# Minibinder design against a bacterial Knr4/Smi1-like protein

The binder covers a surface of this Knr4/Smi1-like domain-containing protein where aspartate-rich loops lie alongside exposed aromatic side chains. The second and third helices of the 94-residue binder make the contacts. All structures here are computed, and every verdict on binding comes from a prediction about the interface, not a measurement.

Target sequence: MKNYLLDEGLFQYPESFKKLIELNLVDFDCWYLLDSEWALSLYEGLQERYPTRKLIPFAKRGDCDDTACFEIGKGNKVQLIHDFATEGWEQRKEFNDFWEWVEYAVKCMIEYNKEDGIE

Starting binder: NPLYELYLLMSEKLKEFRKFVKKVEGLGKEEGIELVFEMKDKIMKEMDKEYREFRKENPDKLSEKELKQAFDILRSGLFELKNVVEKFKEKLKQ

Computed backbone of the complex, before any changes:
């Protein structure tokens, strides 16, 4: 099983995120949870592009640059970041916690599959 | 081998993108950024679509291990696509 946690001392992941990993719920068609190697690469890019924020990416859309992140200093909230946007224009949406983002991700998956003709 | 076919499709899309980025490097830095991002978005959508079609077309032919390998092929492709863009942006700083 792939590791989905960045360096354990860097950030304390919510138990809800660990639960999805435990259940192996990592592919929602258009949203994919990031293994540690991929997450680290995106983390480094986000730090370069948005240096005033401490964004911890955990999931990415496959068909665009939307990236779901925890943010140091923002508690359990989830930040939806449009990566590569001009600094200050990257924020798309904020979720109250990980479960709220999961609802959103599943909604995206359902809509995506309905558009492909899967009822 | 359907996994090998998927790998080749992703590799071809990456090759197409690298060639495009090289052409754009020769044209100019500011216009090049916008063109590279437009092509990246196109290639990303195509890679994701190929992965999803692969899963849909082979539901009973692939083991759990093979399905995970198909997912790894997509992740590697998306990861490399990101790396190409980051290298392009680094060259623009120089």
């Amino acid at each position: 099983m792939k590791n989905y946690l960045l360096d354990e001392g860097l950030f304390q992941y919510p138990e809800s995120f660990k639960k999805l990993i435990e259940l192996n719920l990592v592919d929602f068609d258009c949203w994919y949870l990031l293994d540690s190697e991929w997450a680290l690469s995106l983390y480094e890019g986000l730090q370069e592009r948005y240096p005033t924020r401490k964004l911890i990416p955990f999931a990415k859309r496959g068909d665009c640059d939307d990236t779901a992140c925890f943010e140091i200093g923002k508690g359990n909230k989830v930040q939806l970041i449009h990566d590569f946007a001009t600094e200050g224009w990257e924020q798309r949406k904020e979720f109250n916690d990980f479960w709220e983002w999961v609802e959103y991700a599943v909604k995206c998956m359902i809509e995506y599959n309905k558009e492909d003709g899967i009822e | 081998n359907p996994l090998y076919e998927l790998y080749l499709l992703m590799s071809e899309k990456l090759k197409e993108f690298r060639k495009f980025v090289k052409k754009v490097e020769g044209l100019g830095k500011e216009e090049g950024i916008e063109l590279v991002f437009e092509m990246k978005d196109k290639i990303m959508k195509e890679m994701d679509k190929e992965y999803r079609e692969f899963r849909k077309e082979n539901p009973d032919k692939l083991s759990e291990k093979e399905l995970k390998q198909a997912f790894d092929i997509l992740r590697s492709g998306l990861f490399e696509l990101k790396n190409v863009v980051e290298k392009f942006k680094e060259k623009l700083k120089q």

## Helix 2 and the aspartate loops

The first variant changes binder Arg52 to Trp, Leu74 to Tyr and Val85 to Leu. Arg52 hydrogen-bonds to target Tyr112 and pairs with Asp116, while Leu74 rests on target Tyr32 and Val85 on Phe84. The variant ranks worse than the starting design, and the model cannot place it reliably. Lost charge pairing or extra bulk could be responsible.

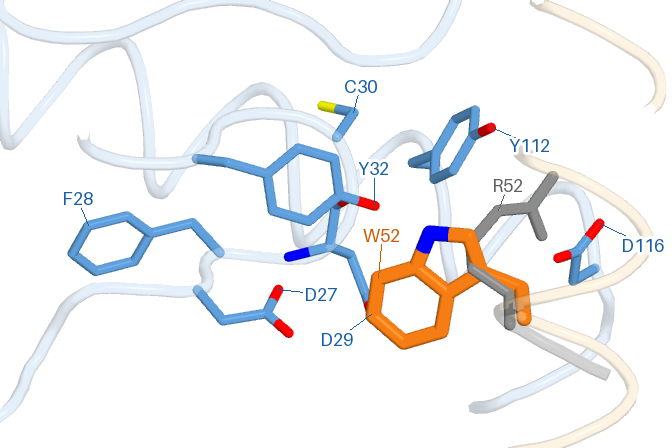
Arg52 to Trp, overlaid on the earlier pose near target Tyr112 and Asp116, with the old side chain gray, the new one orange and target residues blue. The close-ups each come from a single predicted structure, whose polar contacts are dashed; the text goes by what most predictions agree on, which may be fewer bonds.

Next, binder Asp41 goes to Glu and Met44 to Gln. Asp41 sits near the like charge of target Asp65, and Met44 lies against Asp63 and Cys64. The modelled interaction gets much stronger, and this becomes the running best. Glu41 has no steady target contact, while Gln44 keeps the packing and hydrogen-bonds to the backbone of Gly62 and Cys64. An amide plausibly suits this polar loop, and repulsion may also ease, but the two effects are not separated.

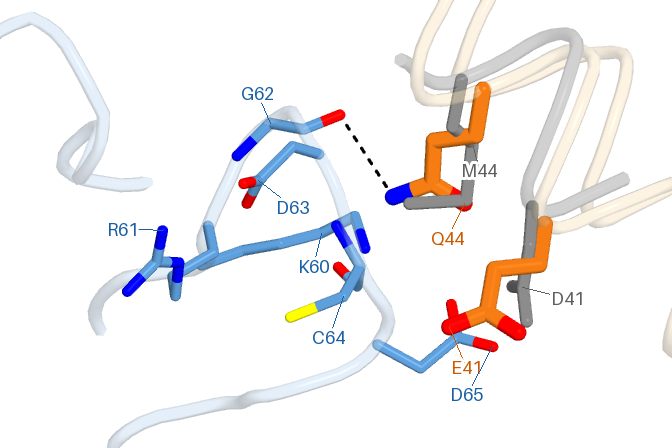
Met44 to Gln and Asp41 to Glu beside the target stretch from Lys60 to Asp65.

Binder Lys40 to Glu, Tyr51 to Met and Arg52 to Lys come together. Lys40 pairs with target Asp65, Tyr51 hydrogen-bonds to Asp27 and touches Tyr32, and Arg52 now bridges Asp29 and Asp116. The set is predicted to be very harmful and yields no dependable pose. An acid facing Asp65 is one possible cause among several.

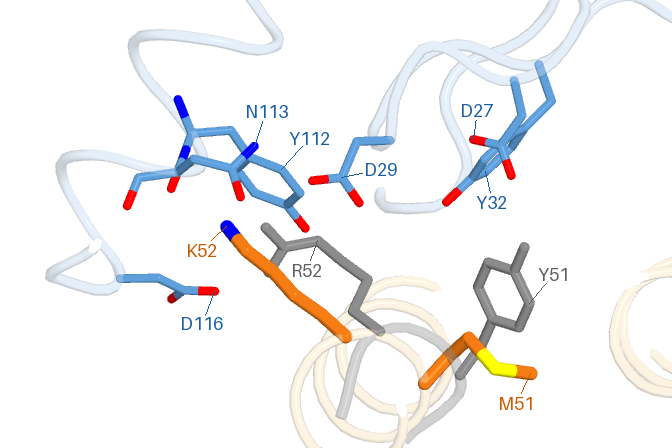
Arg52 to Lys and Tyr51 to Met, overlaid on the earlier pose near target Asp27, Asp29, Tyr32 and Asp116.

Binder Tyr51 to Phe, alone, removes the hydroxyl directed at target Asp27 and keeps the ring that meets Tyr32. By the model, this variant is far less likely to bind. Its placement is uncertain, but the hydrogen bond seems to matter in this version of the interface.

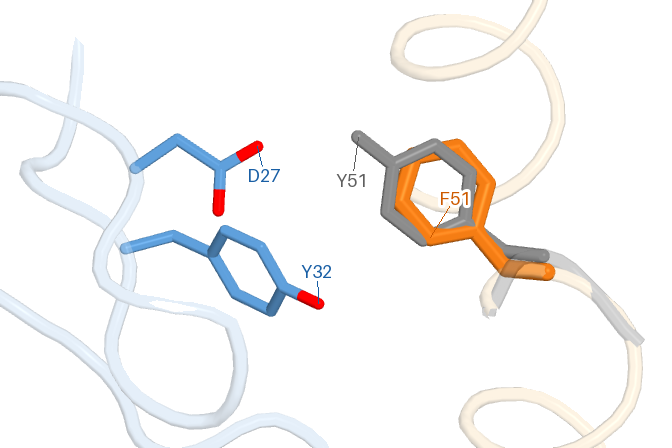
Tyr51 to Phe beside target Asp27 and Tyr32.

## Around Tyr32 and Trp38

Binder Lys56, which only grazes target Asp116, changes to Leu, while Leu74, lying on Tyr32, changes to Lys. Predicted binding weakens sharply, and no reliable complex emerges. A charge may be unwelcome against the Tyr32 ring, though Leu56 could also contribute.

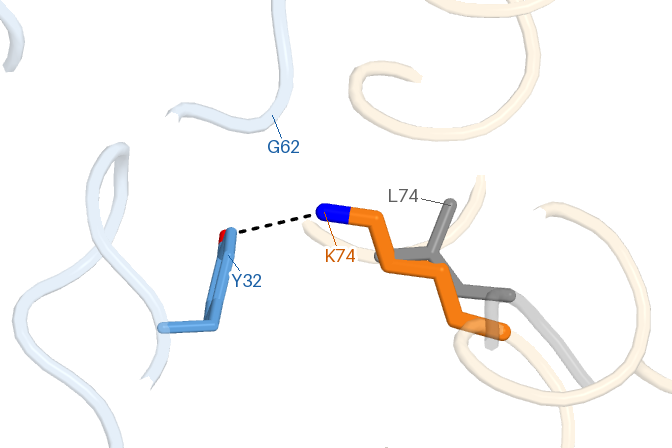
Leu74 to Lys near target Tyr32 and Gly62.

Binder Leu78 to Asp replaces a hydrophobic contact with target Trp38. It ranks worse. Asp78 hydrogen-bonds to Trp38 and pairs with Lys60, but also approaches the negative Asp65, and binder Gln44 and Lys82 lose hydrogen bonds to target Gly62 and Ser41. The new polar contacts apparently fail to repay the cost of putting a charge here.

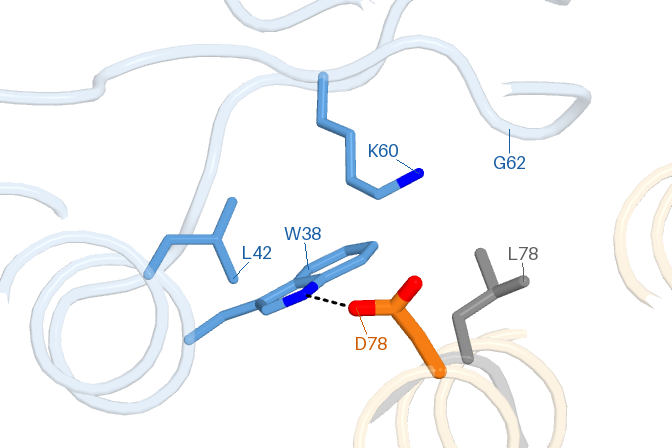
Leu78 to Asp among target Trp38, Leu42, Lys60 and Gly62.

The following variant takes binder Glu12 to Asp, Arg75 to Lys and Phe79 to Leu. Glu12 has no steady target contact. Arg75 pairs with target Asp35 and Glu37 and lies on Trp38 near Lys2, while Phe79 covers Glu37, Trp38 and Ser41. The modelled interaction gets much weaker, leaving no trustworthy pose to show why.

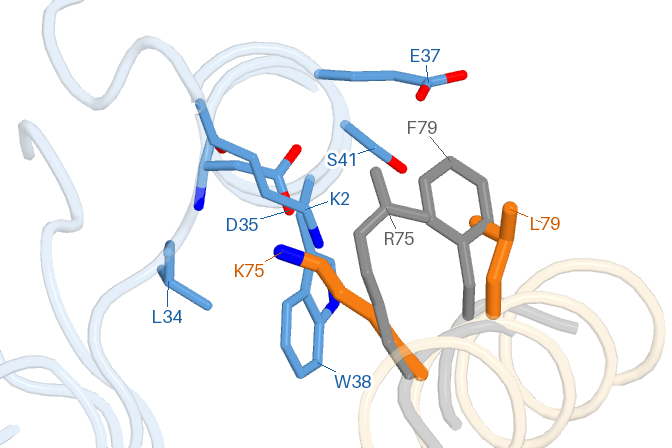
Arg75 to Lys and Phe79 to Leu, overlaid on the earlier pose near target Asp35, Glu37, Trp38 and Ser41.

Binder Arg75 to Lys is then combined with Phe54 to Ala and Asp72 to Asn. Phe54 makes no lasting target contact, and Asp72 forms a salt bridge with target Lys2. This combination ranks far worse. Lys75 keeps the arginine's partners, but neutral Asn72 hardly reaches Lys2, and Ala54 might loosen the binder's own packing.

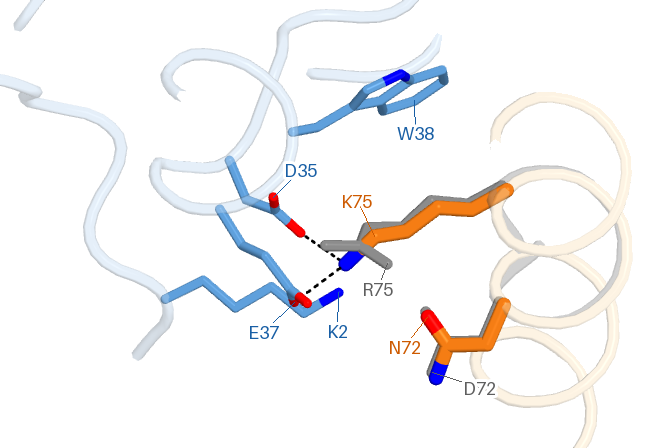
Arg75 to Lys and Asp72 to Asn near target Lys2, Asp35, Glu37 and Trp38.

On its own, binder Arg75 to Lys changes the basic group that meets target Asp35 and Glu37. It is predicted to weaken binding greatly. Both salt bridges and the Trp38 contact persist, so the contacts do not explain the drop.

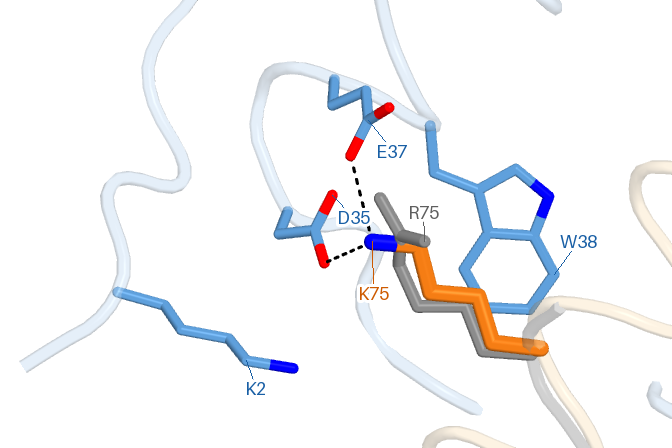
Arg75 to Lys beside target Lys2, Asp35, Glu37 and Trp38.

Binder Arg75 to Lys and Phe79 to Leu, both at sites on target Trp38, are next joined by Gly28 to Pro, in a binder loop with no steady target contact. This variant is more likely to bind, by the model, and all three mutations enter the running best. Lys75 holds the same partners, Leu79 touches only Trp38, and binder Phe71 also settles onto that ring. Pro28 stays clear of the target but may stiffen its loop. The same helix 3 pair fared badly alongside Asp12, so its effect appears to depend on the rest of the binder.

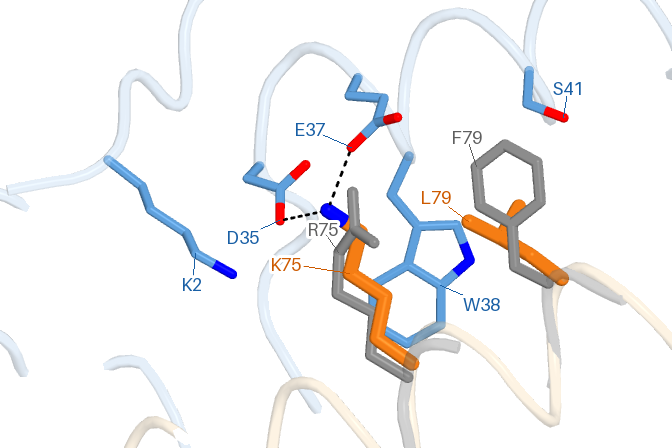
Arg75 to Lys and Phe79 to Leu near target Asp35, Glu37, Trp38 and Ser41.

## Phe84 and the neighboring surface

Binder Phe37 goes to Leu, Gln44 back to Met and Lys56 to Gln. Phe37 leans on target Phe84, Gln44 grips the backbone of Gly62 and Cys64, and Lys56 now pairs with Asp116. The mutations are predicted to be harmful. The binder docks differently, with Leu37 off the target, Met44 on Tyr32 and Gln56 on Phe84. Changing several anchors at once may have let it move.

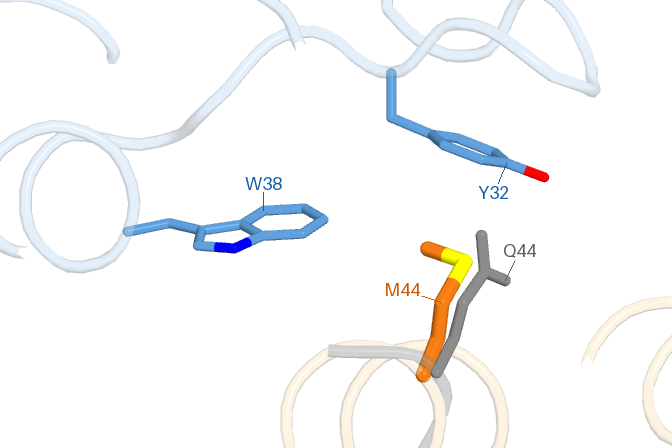
Gln44 to Met near target Tyr32 and Trp38, with the old binder overlaid on the new pose.

On helix 3, binder Lys75 changes to Phe, Leu79 to Trp and Lys82 to Ser. Lys75 pairs with target Asp35 and Glu37, Leu79 touches Trp38, and Lys82 hydrogen-bonds to Ser41 while lying along Leu42 and Phe84. The modelled interaction gets weaker. In a shifted pose, Phe75 contacts Tyr32, Leu34, Trp38 and Lys60, Trp79 meets Trp38 and Leu42, and Ser82 keeps only Phe84. Binder Phe37 and Tyr51 lose their holds on Phe84 and Asp27, so the added aromatic packing seems to come at a cost elsewhere.

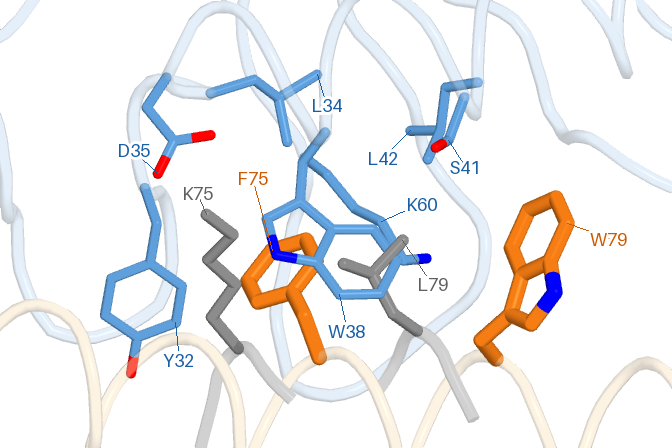
Lys75 to Phe and Leu79 to Trp near target Tyr32, Leu34, Trp38 and Leu42.

Another variant combines binder Tyr51 to Phe, Leu78 to Phe and Glu86 to Leu. Tyr51 bonds to target Asp27, Leu78 sits on Trp38, and Glu86 pairs with Arg49 beside Phe84. It ranks far worse and has no reliable pose. Losing the Tyr51 hydroxyl was costly before, so the other two mutations cannot be judged from this.

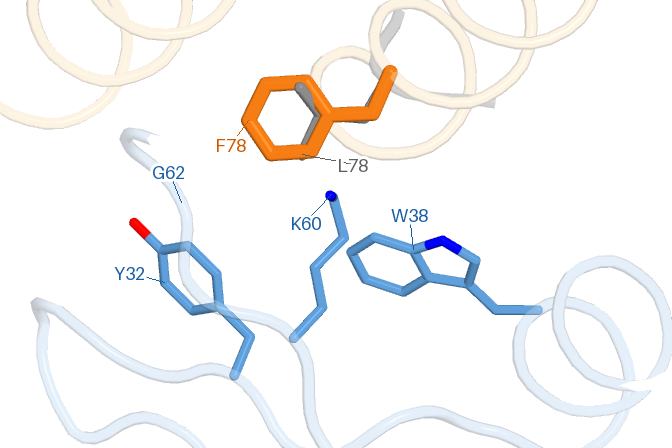
Leu78 to Phe among target Tyr32, Trp38, Lys60 and Gly62.

Binder Phe37 to Leu, by itself, removes the ring that meets target Phe84. The model finds binding far less likely and cannot settle on a placement. The smaller leucine probably cannot replace the contact between the two rings.

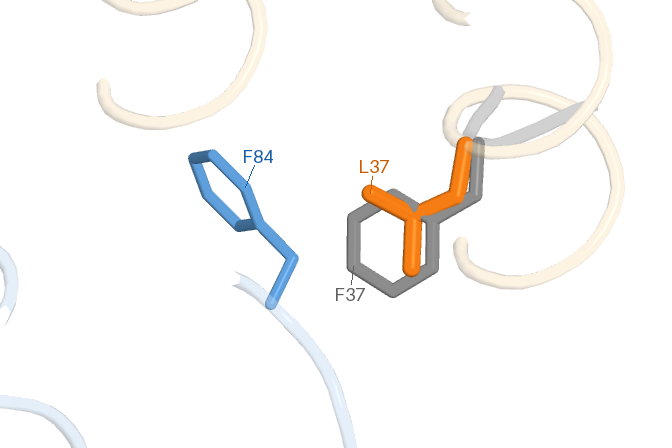
Phe37 to Leu, overlaid on the earlier pose beside target Phe84.

## Tyr32 and the flanking acids

Binder Leu74 to Phe enlarges the side chain resting on target Tyr32. The mutation is predicted to be helpful and joins the running best. Phe74 keeps Tyr32 and also reaches Gly62, suggesting that a nonpolar ring fills this space better. Meanwhile binder Asp48 loses its hydrogen bond to Tyr32, and Tyr51 loses its hold on both Asp27 and Tyr32. The earlier tyrosine at position 74 came with other mutations, so it offers no clean comparison.

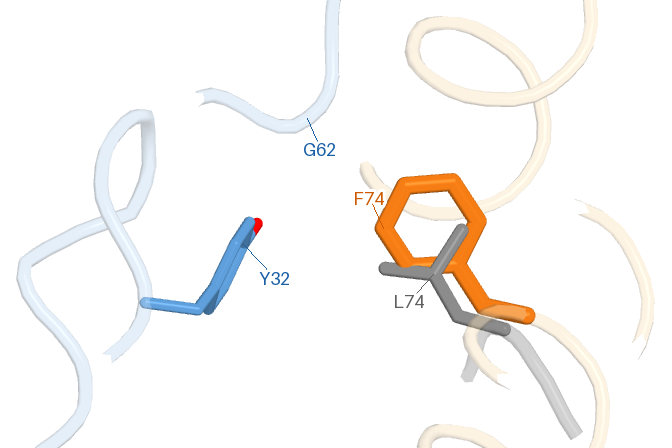
Leu74 to Phe beside target Tyr32 and Gly62.

Binder Tyr51 to Phe is tried again, with Tyr51 now only brushing target Asp27 and Tyr32. It is predicted to be harmless, ranking about level, and the running best keeps tyrosine. Phe51 just skims Tyr32. The hydroxyl presumably matters only while it makes the hydrogen bond.

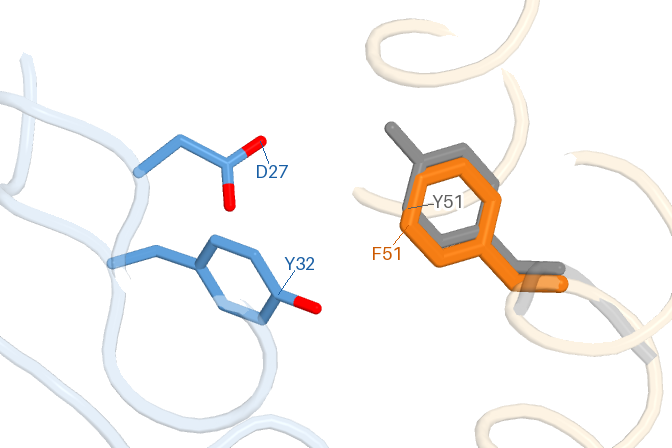
Tyr51 to Phe near target Asp27 and Tyr32.

Binder Lys40 then goes to Gln, Glu53 to Lys and Lys75 to Glu. Lys40 pairs with target Asp65 and touches Phe84, Glu53 lies near the like charge of Asp116, and Lys75 bridges Asp35 and Glu37. The set is predicted to weaken binding severely, with no dependable pose. Losing the Asp65 pairing and placing Glu75 among acids could outweigh any benefit from Lys53.

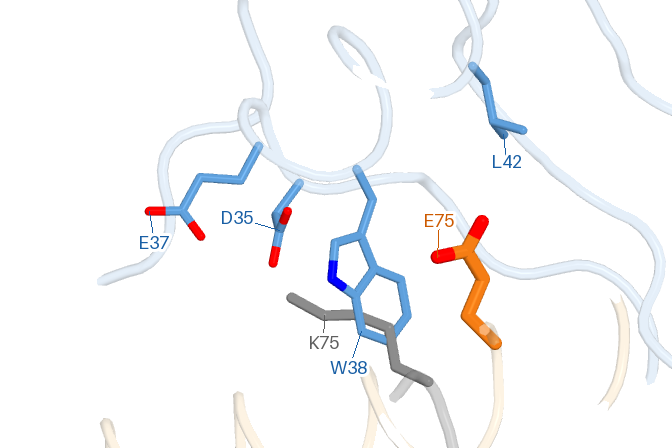
Lys75 to Glu near target Asp35, Glu37, Trp38 and Leu42.

## What the target favors

The best design overall carries Gly28 to Pro, Asp41 to Glu, Met44 to Gln, Leu74 to Phe, Arg75 to Lys and Phe79 to Leu. It ranks far better than the start, and its interface is predicted with confidence.

Final binder: NPLYELYLLMSEKLKEFRKFVKKVEGLPKEEGIELVFEMKEKIQKEMDKEYREFRKENPDKLSEKELKQAFDIFKSGLLELKNVVEKFKEKLKQ

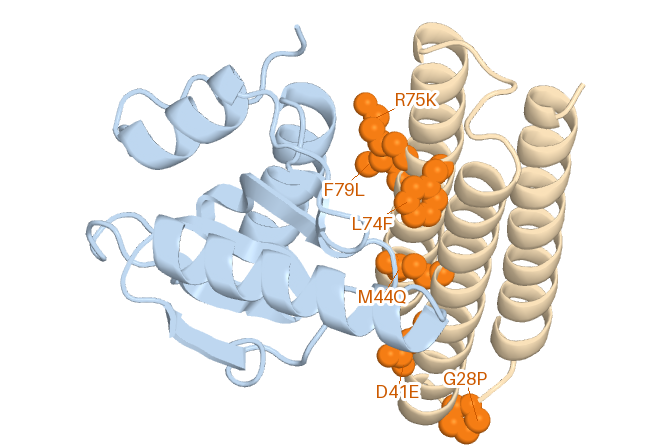
The final complex, with the target pale blue, the binder pale orange and side chains that differ from the start as orange spheres.

The predictions favor hydrophobic side chains on the target's exposed rings: binder Phe37 on Phe84, Phe74 on Tyr32 and Leu78 on Trp38, each supported by a single mutation. At the loop containing target Gly62 and Cys64, they favor binder Gln44, which hydrogen-bonds to the backbone, together with Glu41 in place of an aspartate near target Asp65.

The top-ranked model meets the target's acids with basic residues: binder Lys40 at Asp65, Arg52 and Arg55 around Asp27 and Asp29, Lys56 at Asp116, and Lys75 at Asp35 and Glu37. Binder Asp72 and Glu86 answer target Lys2 and Arg49. Evidence for these pairings comes mostly from combined mutations, so it is less firm.

The predictions argue against leucine at binder position 37, aspartate at 78 and, more tentatively, acids at 40 or 75 and lysine at 74. Even conservative swaps need checking in context, since lysine at 75 and phenylalanine at 51 each fare differently as the rest of the binder changes.